# Side-chain changes in a minibinder against a Micromonas assembly factor

The target was NADH dehydrogenase [ubiquinone] 1 alpha subcomplex assembly factor 3 from Micromonas.

Target sequence: MGAGGSSVIDTYTERGFVVGGVEHRGSVFLYQDMTLLWKVKDIAEVTQASLTAAHALRPPPDLLIVGCGARIGALPRETAEFFRDGETAVEVLDTPNAVATYNILVQEGRSVAAAMILPRTEG

Starting binder: GVDIAKLKKVMDDLVTKSARQVEKLNGITISDKDIQKVKDFIRKQVEKYGADHDKLSAATTKAVDTASPPVQKLLGQFLLNLPNTLEDFLANN

The two are predicted to dock like this:
């Protein structure tokens, strides 16, 4: 397989995500064959600027799955409104469900990107 | 105003940091020549737009269209790093 295949998320831990057999510490952004480091640790920190890469990469994804951490949360209102008018639909799920959904959609050949925040454990 | 020379240095460092992140995350090597080309491009945008996130981001997004696959990853990572870096720069200037 040359470049262009989309990567699934093999697994995740409290510290990172495993993609293509490699552990990546922290939050990640995935689209097609690229894995990028995402500095966002909490859904409340997500802005249109923090997700600009979803629109910069070509072709833009049809769907962006946002894994918002261990428990379901919502994008800030301003951020959600920004994406309502764009080419990319955004779905926010808790990270375990976001990973499962992303992997299914990638395996179905869908145009999907992921922005995944680690599920924190508060102990 | 914005100290353009200082911002160029901050952006050079960010390009290097973004390249190293992409190399580690994707198991690739980005040549020094490609890194320097990106630095030269970003320095030109800083000359035109200063610390304006939206204009720098838009110019960088347009560059992705014609970039090679390794450089596309670099530019994507640079875009993800840019907001926090500009906020830090503006807070500390």
């Amino acid at each position: 397989m040359g470049a262009g295949g989309s990567s699934v998320i093999d697994t995740y831990t409290e510290r990172g995500f495993v993609v293509g057999g490699v552990e990546h510490r922290g939050s990640v952004f995935l689209y097609q064959d690229m894995t990028l480091l995402w500095k966002v640790k909490d859904i409340a920190e997500v802005t249109q600027a923090s997700l600009t890469a979803a629109h910069a990469l070509r072709p833009p994804p049809d769907l962006l799955i946002v894994g918002c951490g261990a428990r379901i949360g919502a994008l800030p209102r301003e951020t959600a409104e920004f994406f309502r008018d764009g080419e990319t639909a955004v779905e926010v799920l808790d990270t375990p469900n976001a990973v499962a959904t992303y992997n299914i959609l990638v395996q179905e050949g869908r145009s999907v990107a992921a922005a995944m925040i680690l599920p924190r454990t508060e102990g | 105003g914005v100290d353009i020379a200082k911002l160029k240095k901050v952006m050079d460092d960010l390009v290097t940091k973004s390249a190293r992140q992409v190399e580690k995350l994707n198991g690739i090597t980005i040549s020094d020549k490609d890194i320097q080309k990106v630095k030269d491009f970003i320095r030109k945008q800083v000359e035109k737009y200063g610390a304006d996130h939206d204009k720098l981001s838009a110019a960088t997004t347009k560059a992705v269209d014609t970039a090679s696959p390794p450089v596309q990853k670099l530019l994507g990572q640079f875009l993800l790093n840019l907001p926090n870096t500009l906020e830090d720069f503006l807070a500390n200037n």

All structures described here, and all gains, losses and neutral effects, are computational estimates rather than measurements.

## Binder helices 3 and 4 and the surface opposite

The first variant carried T61I in binder helix 3, where Thr61 had rested on target Ala56. Predicted binding was far better than that of the starting design, and the variant became the baseline. Ile61 reached target Thr52 and His55 as well as Ala56, while binder Val64 met Ala56 and binder Leu79 met Ala53. Exchanging a hydroxyl for more hydrocarbon probably let the side chain cover this helical patch and seated its neighbours more closely.

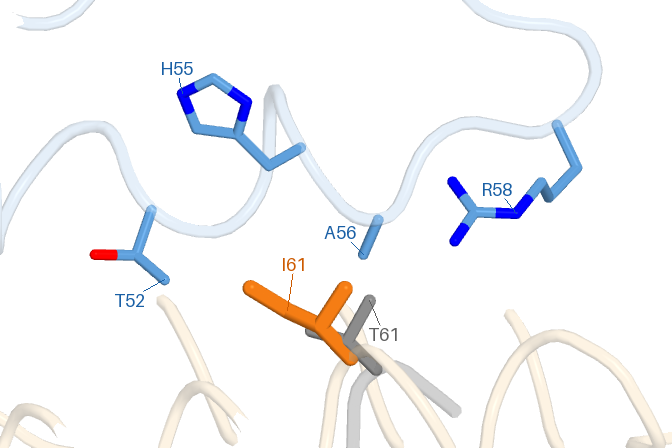
T61I beside target Thr52, His55, Ala56 and Arg58, with the old side chain gray, the new one orange and target residues blue. Only one of the repeated predictions is pictured each time, with dashes for its possible hydrogen bonds; only those that persist from model to model count as bonds in the text.

N84F replaced an asparagine in helix 4 that only grazed target Lys39. The change rendered the binder less sticky toward the target in the prediction, and it was dropped. Phe84 lay against target Ala49, but binder Pro83 lost its hold on that residue. The ring may have displaced an existing contact instead of adding to the interface.

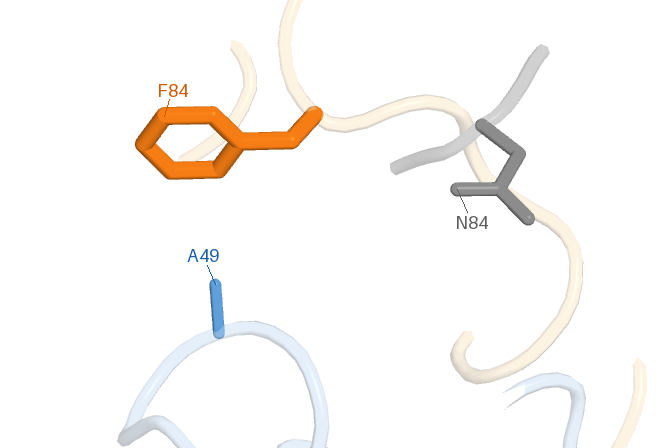
N84F near target Ala49, with the old binder superposed on the new pose.

Q21W and L79M were made together. Gln21 in helix 1 had touched target Leu37, and Leu79 in helix 4 had touched target Ala53. Versus the baseline, this variant was predicted to be much the weaker binder. Trp21 still met Leu37, Met79 shifted to target Thr52, and binder Ile61 parted from target His55. The longer methionine may have disturbed the fit along the target helix, although the bulky tryptophan could also have been responsible.

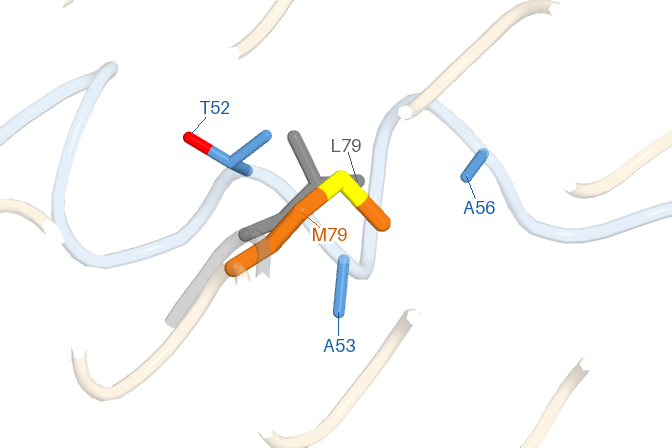
L79M with target Thr52, Ala53 and Ala56.

Q77H was paired with L79F. Besides the Leu79 contact with target Ala53, this put in play Gln77 of helix 4, which lay against target Leu36 and Leu37 and hydrogen-bonded to the Leu37 backbone. The variant was predicted to lose much of its affinity. No reliable bound structure emerged, so its contacts were unknown. Histidine might not have reached the backbone as glutamine did, and phenylalanine might have been too broad for the space at Ala53.

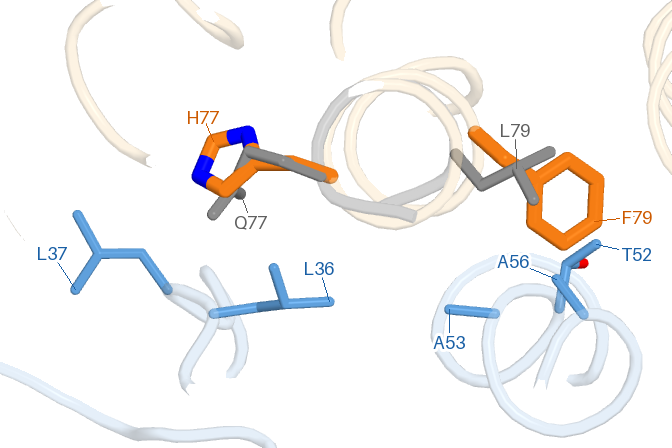
Q77H and L79F near target Leu36, Leu37, Thr52, Ala53 and Ala56, with the variant superposed on the earlier design's pose.

Q77R and L79P altered the same positions, again replacing the contacts with target Leu36, Leu37 and Ala53. Set against the baseline, the variant's computed binding was greatly inferior. Its placement on the target was also uncertain. Proline lacks the amide hydrogen that a residue in mid-helix normally donates and could have distorted helix 4, while arginine brought length and charge to a largely nonpolar site.

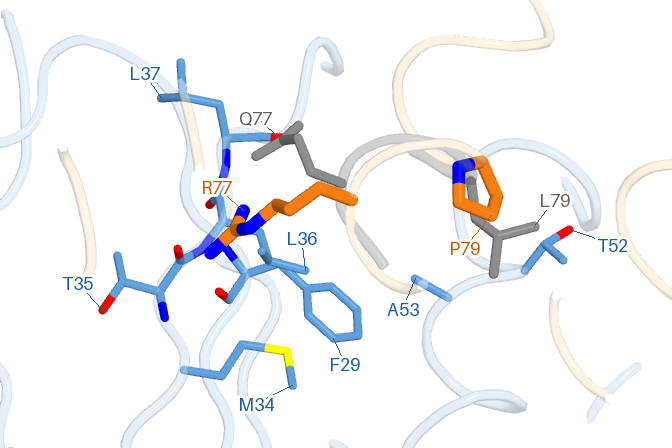
Q77R and L79P near target Phe29, Met34 to Leu37, Thr52 and Ala53, with the variant superposed on the earlier design's pose.

## The charged rim and the middle of helix 4

D65T and N81Y came next. Asp65 in helix 3 had formed a salt bridge with target Arg58, and Asn81 in helix 4 had brushed target Lys39. Carrying both changes, the binder was expected to be far weaker than the baseline. Thr65 scarcely reached Arg58, whereas Tyr81 settled against Lys39. Losing the charge pair without a polar replacement was a plausible cost, but it could not be separated from the effect of the tyrosine.

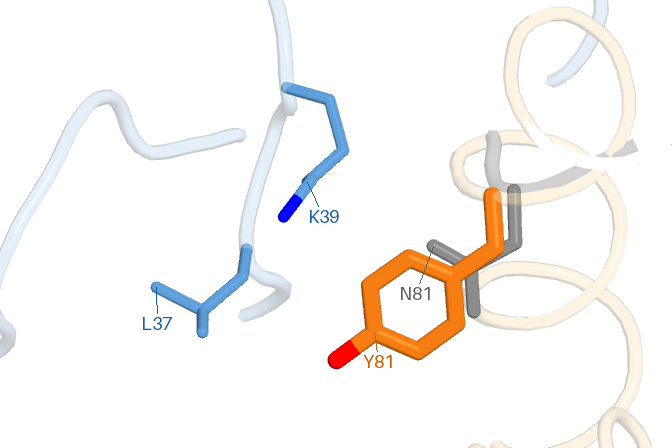
N81Y with target Leu37 and Lys39.

L79R was made alone, replacing the leucine that faced target Ala53. Modelled binding was far worse than that of the baseline, and the binder could not be placed with confidence. This variant showed that a change at position 79 was sufficient for a large predicted loss. A charged group is costly to bury, and the methyl of an alanine offers it no partner.

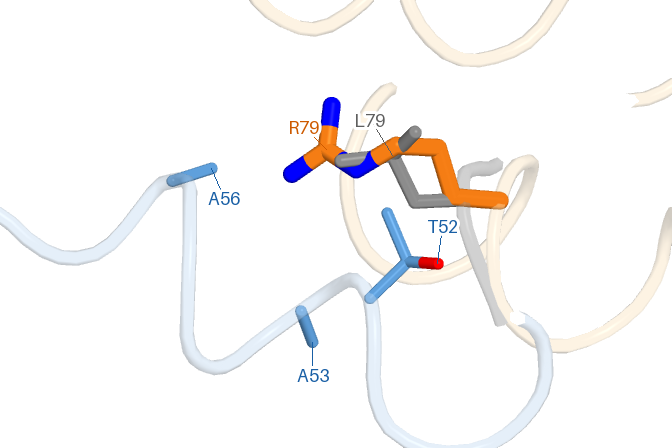
L79R with target Thr52, Ala53 and Ala56.

K73R exchanged one basic residue for another in helix 4, where Lys73 had touched target Asp33 and Met34 and formed a salt bridge with Asp33. The change made the binder less sticky by the computed estimate. Arg73 kept the salt bridge and the Met34 contact, but binder Leu25 and Asn26 no longer nestled against target Thr35. Accommodating the broader guanidinium group may have shifted the end of helix 1.

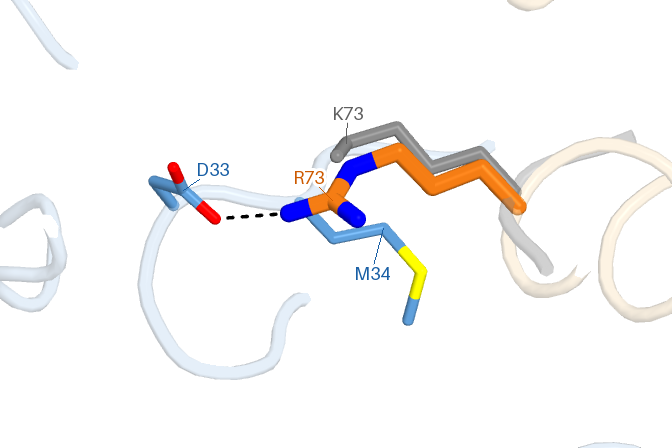
K73R with target Asp33 and Met34.

V64I was combined with L79H. Val64 in helix 3 had contacted target Ala56, and Leu79 target Ala53. Against the baseline, the variant was predicted to be a much weaker binder. Ile64 moved to target Leu57, His79 touched Thr52 and Ala53, and binder Asp65 lay closer against Arg58. However, binder Ile61, Leu80 and Pro83 lost target His55, Trp38 and Ala49, respectively. A polar ring at position 79 may have unsettled the surrounding fit, though V64I was not tested separately.

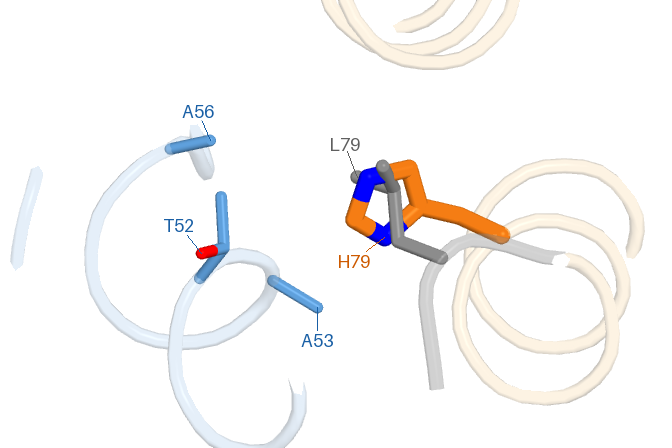
L79H with target Thr52, Ala53 and Ala56.

K17E and G76I lay on different helices. Lys17 in helix 1 had sat near the like charge of target Lys39, and Gly76 in helix 4 had made only glancing contact with target Leu36 and Ala53. The variant was predicted to gain affinity and became the baseline. Glu17 formed a salt bridge with Lys39, and Ile76 fitted among target Met34, Leu36 and Ala56. Binder Asn26, Val64 and Lys73 gave up close contact with target Thr35, Ala56 and Asp33, respectively. Turning repulsion into attraction and filling a nonpolar gap were both reasonable sources of the gain, and neither was isolated.

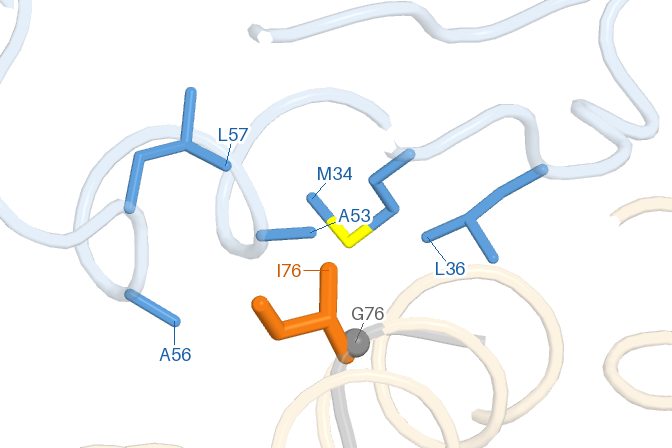
G76I with target Met34, Leu36, Ala53, Ala56 and Leu57.

## Helix 1, its adjoining loop and the flanks of helix 4

N84F was tried on the updated baseline, in which Asn84 still only skimmed target Lys39. On comparison, its computed binding was inferior. Phe84 met target Ala49 and Ser50, but binder Pro83 again left Ala49, and the salt bridge from binder Glu17 to Lys39 was lost. As before, the ring appeared to gain its contacts at the expense of others.

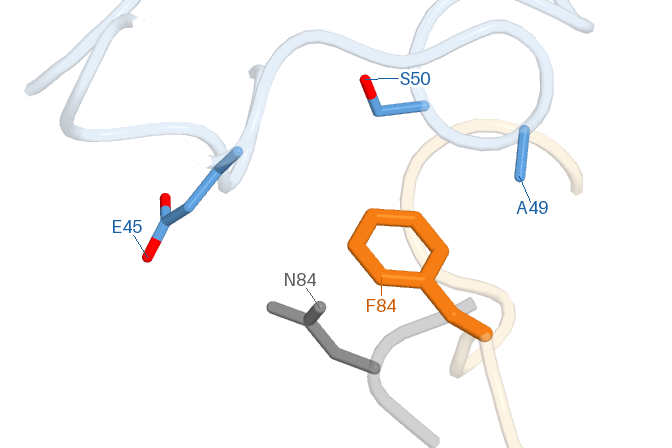
N84F near target Glu45, Ala49 and Ser50, with the old binder superposed on the new pose.

L25T was then combined with N84F. Leu25 in helix 1 had lain across the target strand residues His24, Thr35, Leu36 and Leu37, and Asn84 was at the fringe of target Lys39. With both changes, the binder was predicted to be about as strong as the baseline, which was retained. Thr25 gave up Leu36 but kept the other contacts and hydrogen-bonded to the Thr35 backbone. Phe84 turned to target Gln48, and binder Pro83 once more lost Ala49. Since N84F alone had been unfavorable, the threonine probably compensated for it.

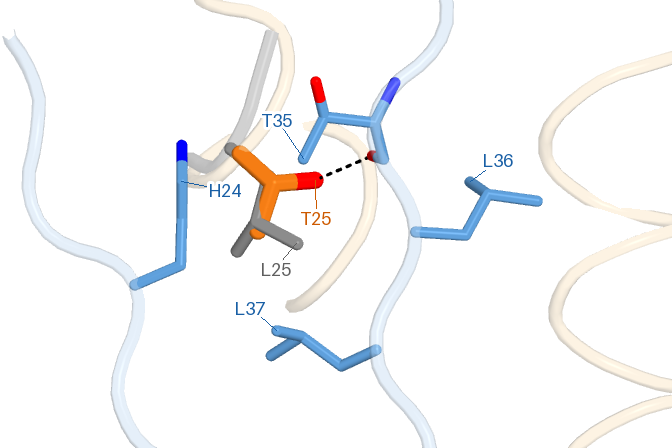
L25T with target His24, Thr35, Leu36 and Leu37.

D65N and I76V altered the salt bridge to target Arg58 and the side chain among target Met34, Leu36 and Ala56. Predicted binding was on par with the baseline, and neither change was kept. Asn65 hydrogen-bonded to Arg58, Val76 held Met34 and Leu36 but not Ala56, and binder Lys73 regained close contact with target Asp33. Both replacements seemed to preserve enough of the original chemistry, although opposing effects could have cancelled.

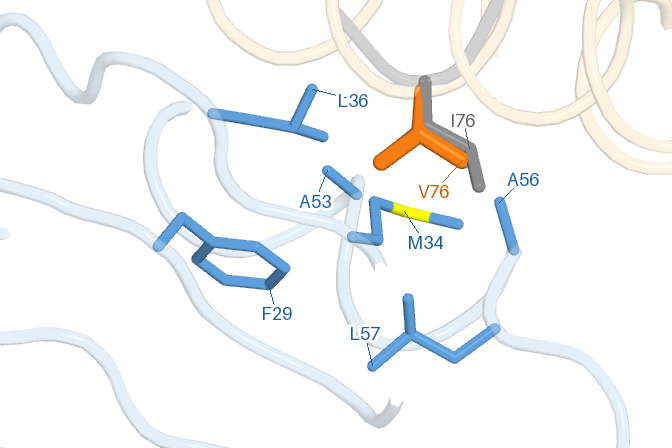
I76V with target Phe29, Met34, Leu36, Ala53, Ala56 and Leu57.

T16D changed a helix 1 residue that had no persistent contact with the target. In the model it left the binder no more or less sticky, and it was not adopted. Asp16 also stayed clear of the target, so the added charge apparently had no partner.

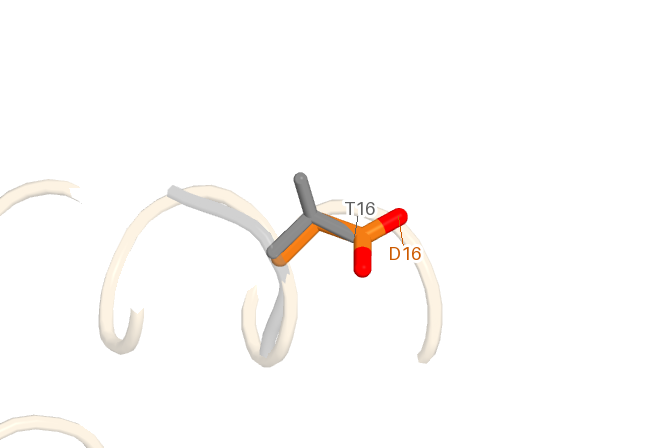
T16D, with no target residue close enough to be drawn.

T29V lay in the loop after helix 1, where Thr29 made no lasting target contact. The variant was predicted to be as good a binder as the baseline, which stayed in place. Val29 made no such contact either, and extra hydrophobicity probably counted for little without a surface to cover.

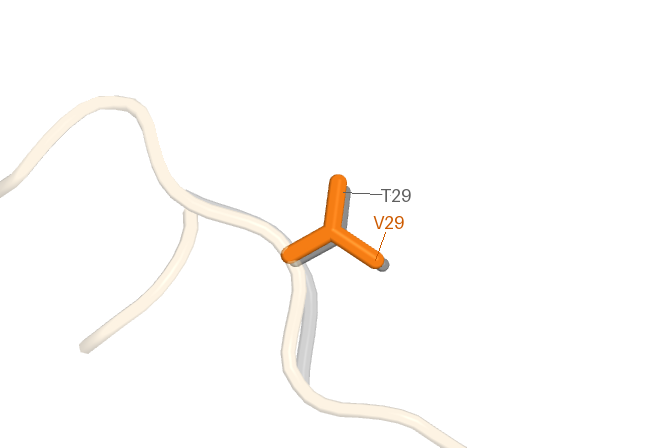
T29V, with no target residue near enough to be shown.

I76Y and P83S both fell in helix 4. Ile76 had touched target Met34, Leu36 and Ala56, and Pro83 target Ala49. The variant was expected to lose affinity. Tyr76 kept the isoleucine's contacts, reached target Leu57 and hydrogen-bonded to the Arg58 backbone, and Ser83 still met Ala49. Binder Ile61, however, lost target His55. The tyrosine may have crowded helix 3, or serine may have covered Ala49 less well than proline.

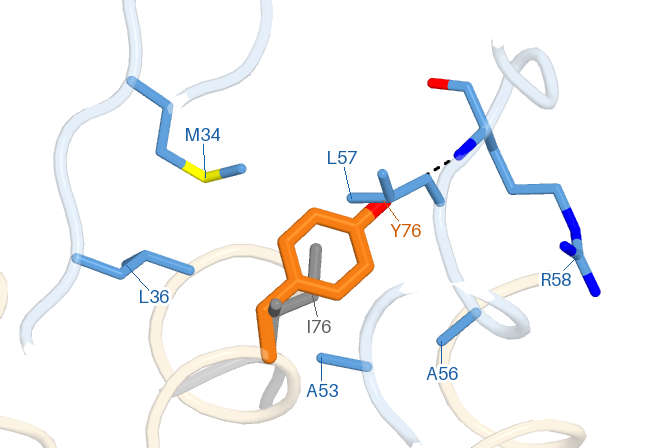
I76Y with target Met34, Leu36, Ala53, Ala56, Leu57 and Arg58.

G27L added a side chain in the loop after helix 1, where Gly27 had no regular target contact. Its computed binding was indistinguishable from that of the baseline, and it was set aside. Leu27 only brushed target Val22, probably burying too little surface to matter.

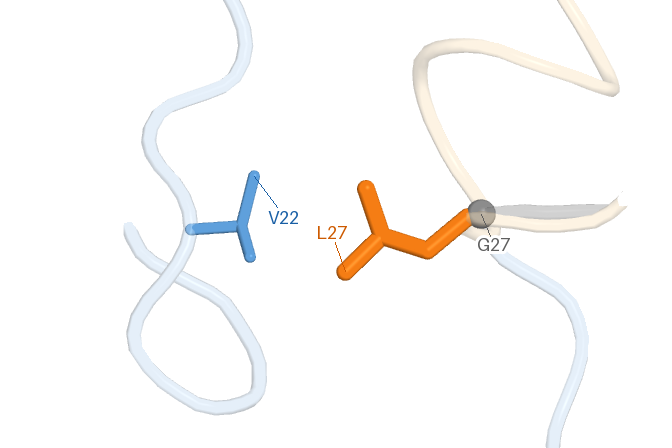
G27L with target Val22.

L25T was paired with D88E. Leu25 had contacted target His24, Thr35, Leu36 and Leu37, while Asp88 in helix 4 had no stable target contact. Carrying these changes, the binder was predicted to be stronger than the baseline, and both were kept. Thr25 again touched His24, Thr35 and Leu37 and hydrogen-bonded to the Thr35 backbone. Glu88 remained off the target, and binder Asn84 came to rest on target Lys39. The hydrogen bond was the likelier explanation, given the earlier compensation for N84F, but a contribution from D88E was not excluded.

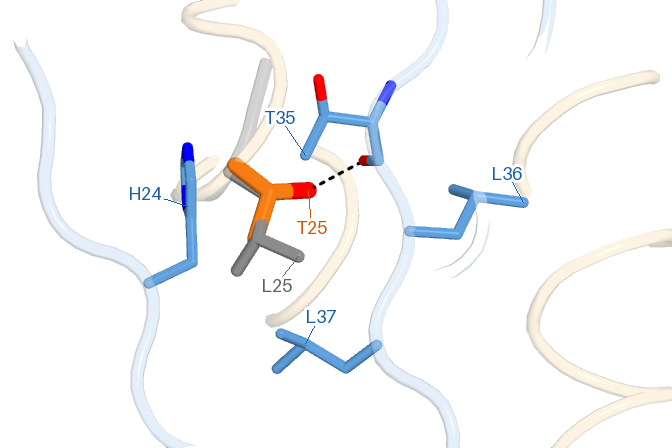
L25T beside target His24, Thr35, Leu36 and Leu37.

## The assembled interface

This last variant was the best overall. It carried K17E, L25T, T61I, G76I and D88E, had a confidently modelled interface, and was predicted to bind far better than the starting design.

Final binder: GVDIAKLKKVMDDLVTESARQVEKTNGITISDKDIQKVKDFIRKQVEKYGADHDKLSAATIKAVDTASPPVQKLLIQFLLNLPNTLEEFLANN

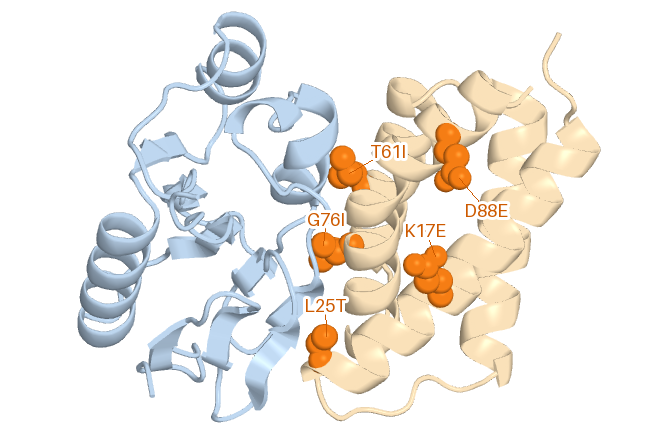
The final complex, with the target pale blue, the binder pale orange and side chains that differ from the start as orange spheres.

The predictions favored closely fitting aliphatic side chains over the target's helical patch and neighbouring strands. Binder Ile61 against target His55 and Ala56 had the clearest support. The centre also held binder Leu79 on Ala53, Leu80 among Phe29, Leu36, Trp38 and Ala53, and isoleucine or possibly valine at position 76 over Met34 and Leu36.

Around this centre, the favored designs offered hydrogen bonds to the target backbone, from binder Thr25 and Asn26 to Thr35 and from Gln77 to Leu37. They met target Lys39 with binder Glu17, and target Arg58 with Asp65, for which asparagine appeared tolerable. Several of these preferences rested on paired changes.

The predictions argued against replacing binder Leu79, especially with arginine, and against phenylalanine at position 84 or arginine at position 73. Variants carrying aromatic rings at binder positions 21, 76, 77 or 81 also fared worse, though always alongside another change. Changes at the outlying positions 16, 27 and 29 brought no predicted benefit.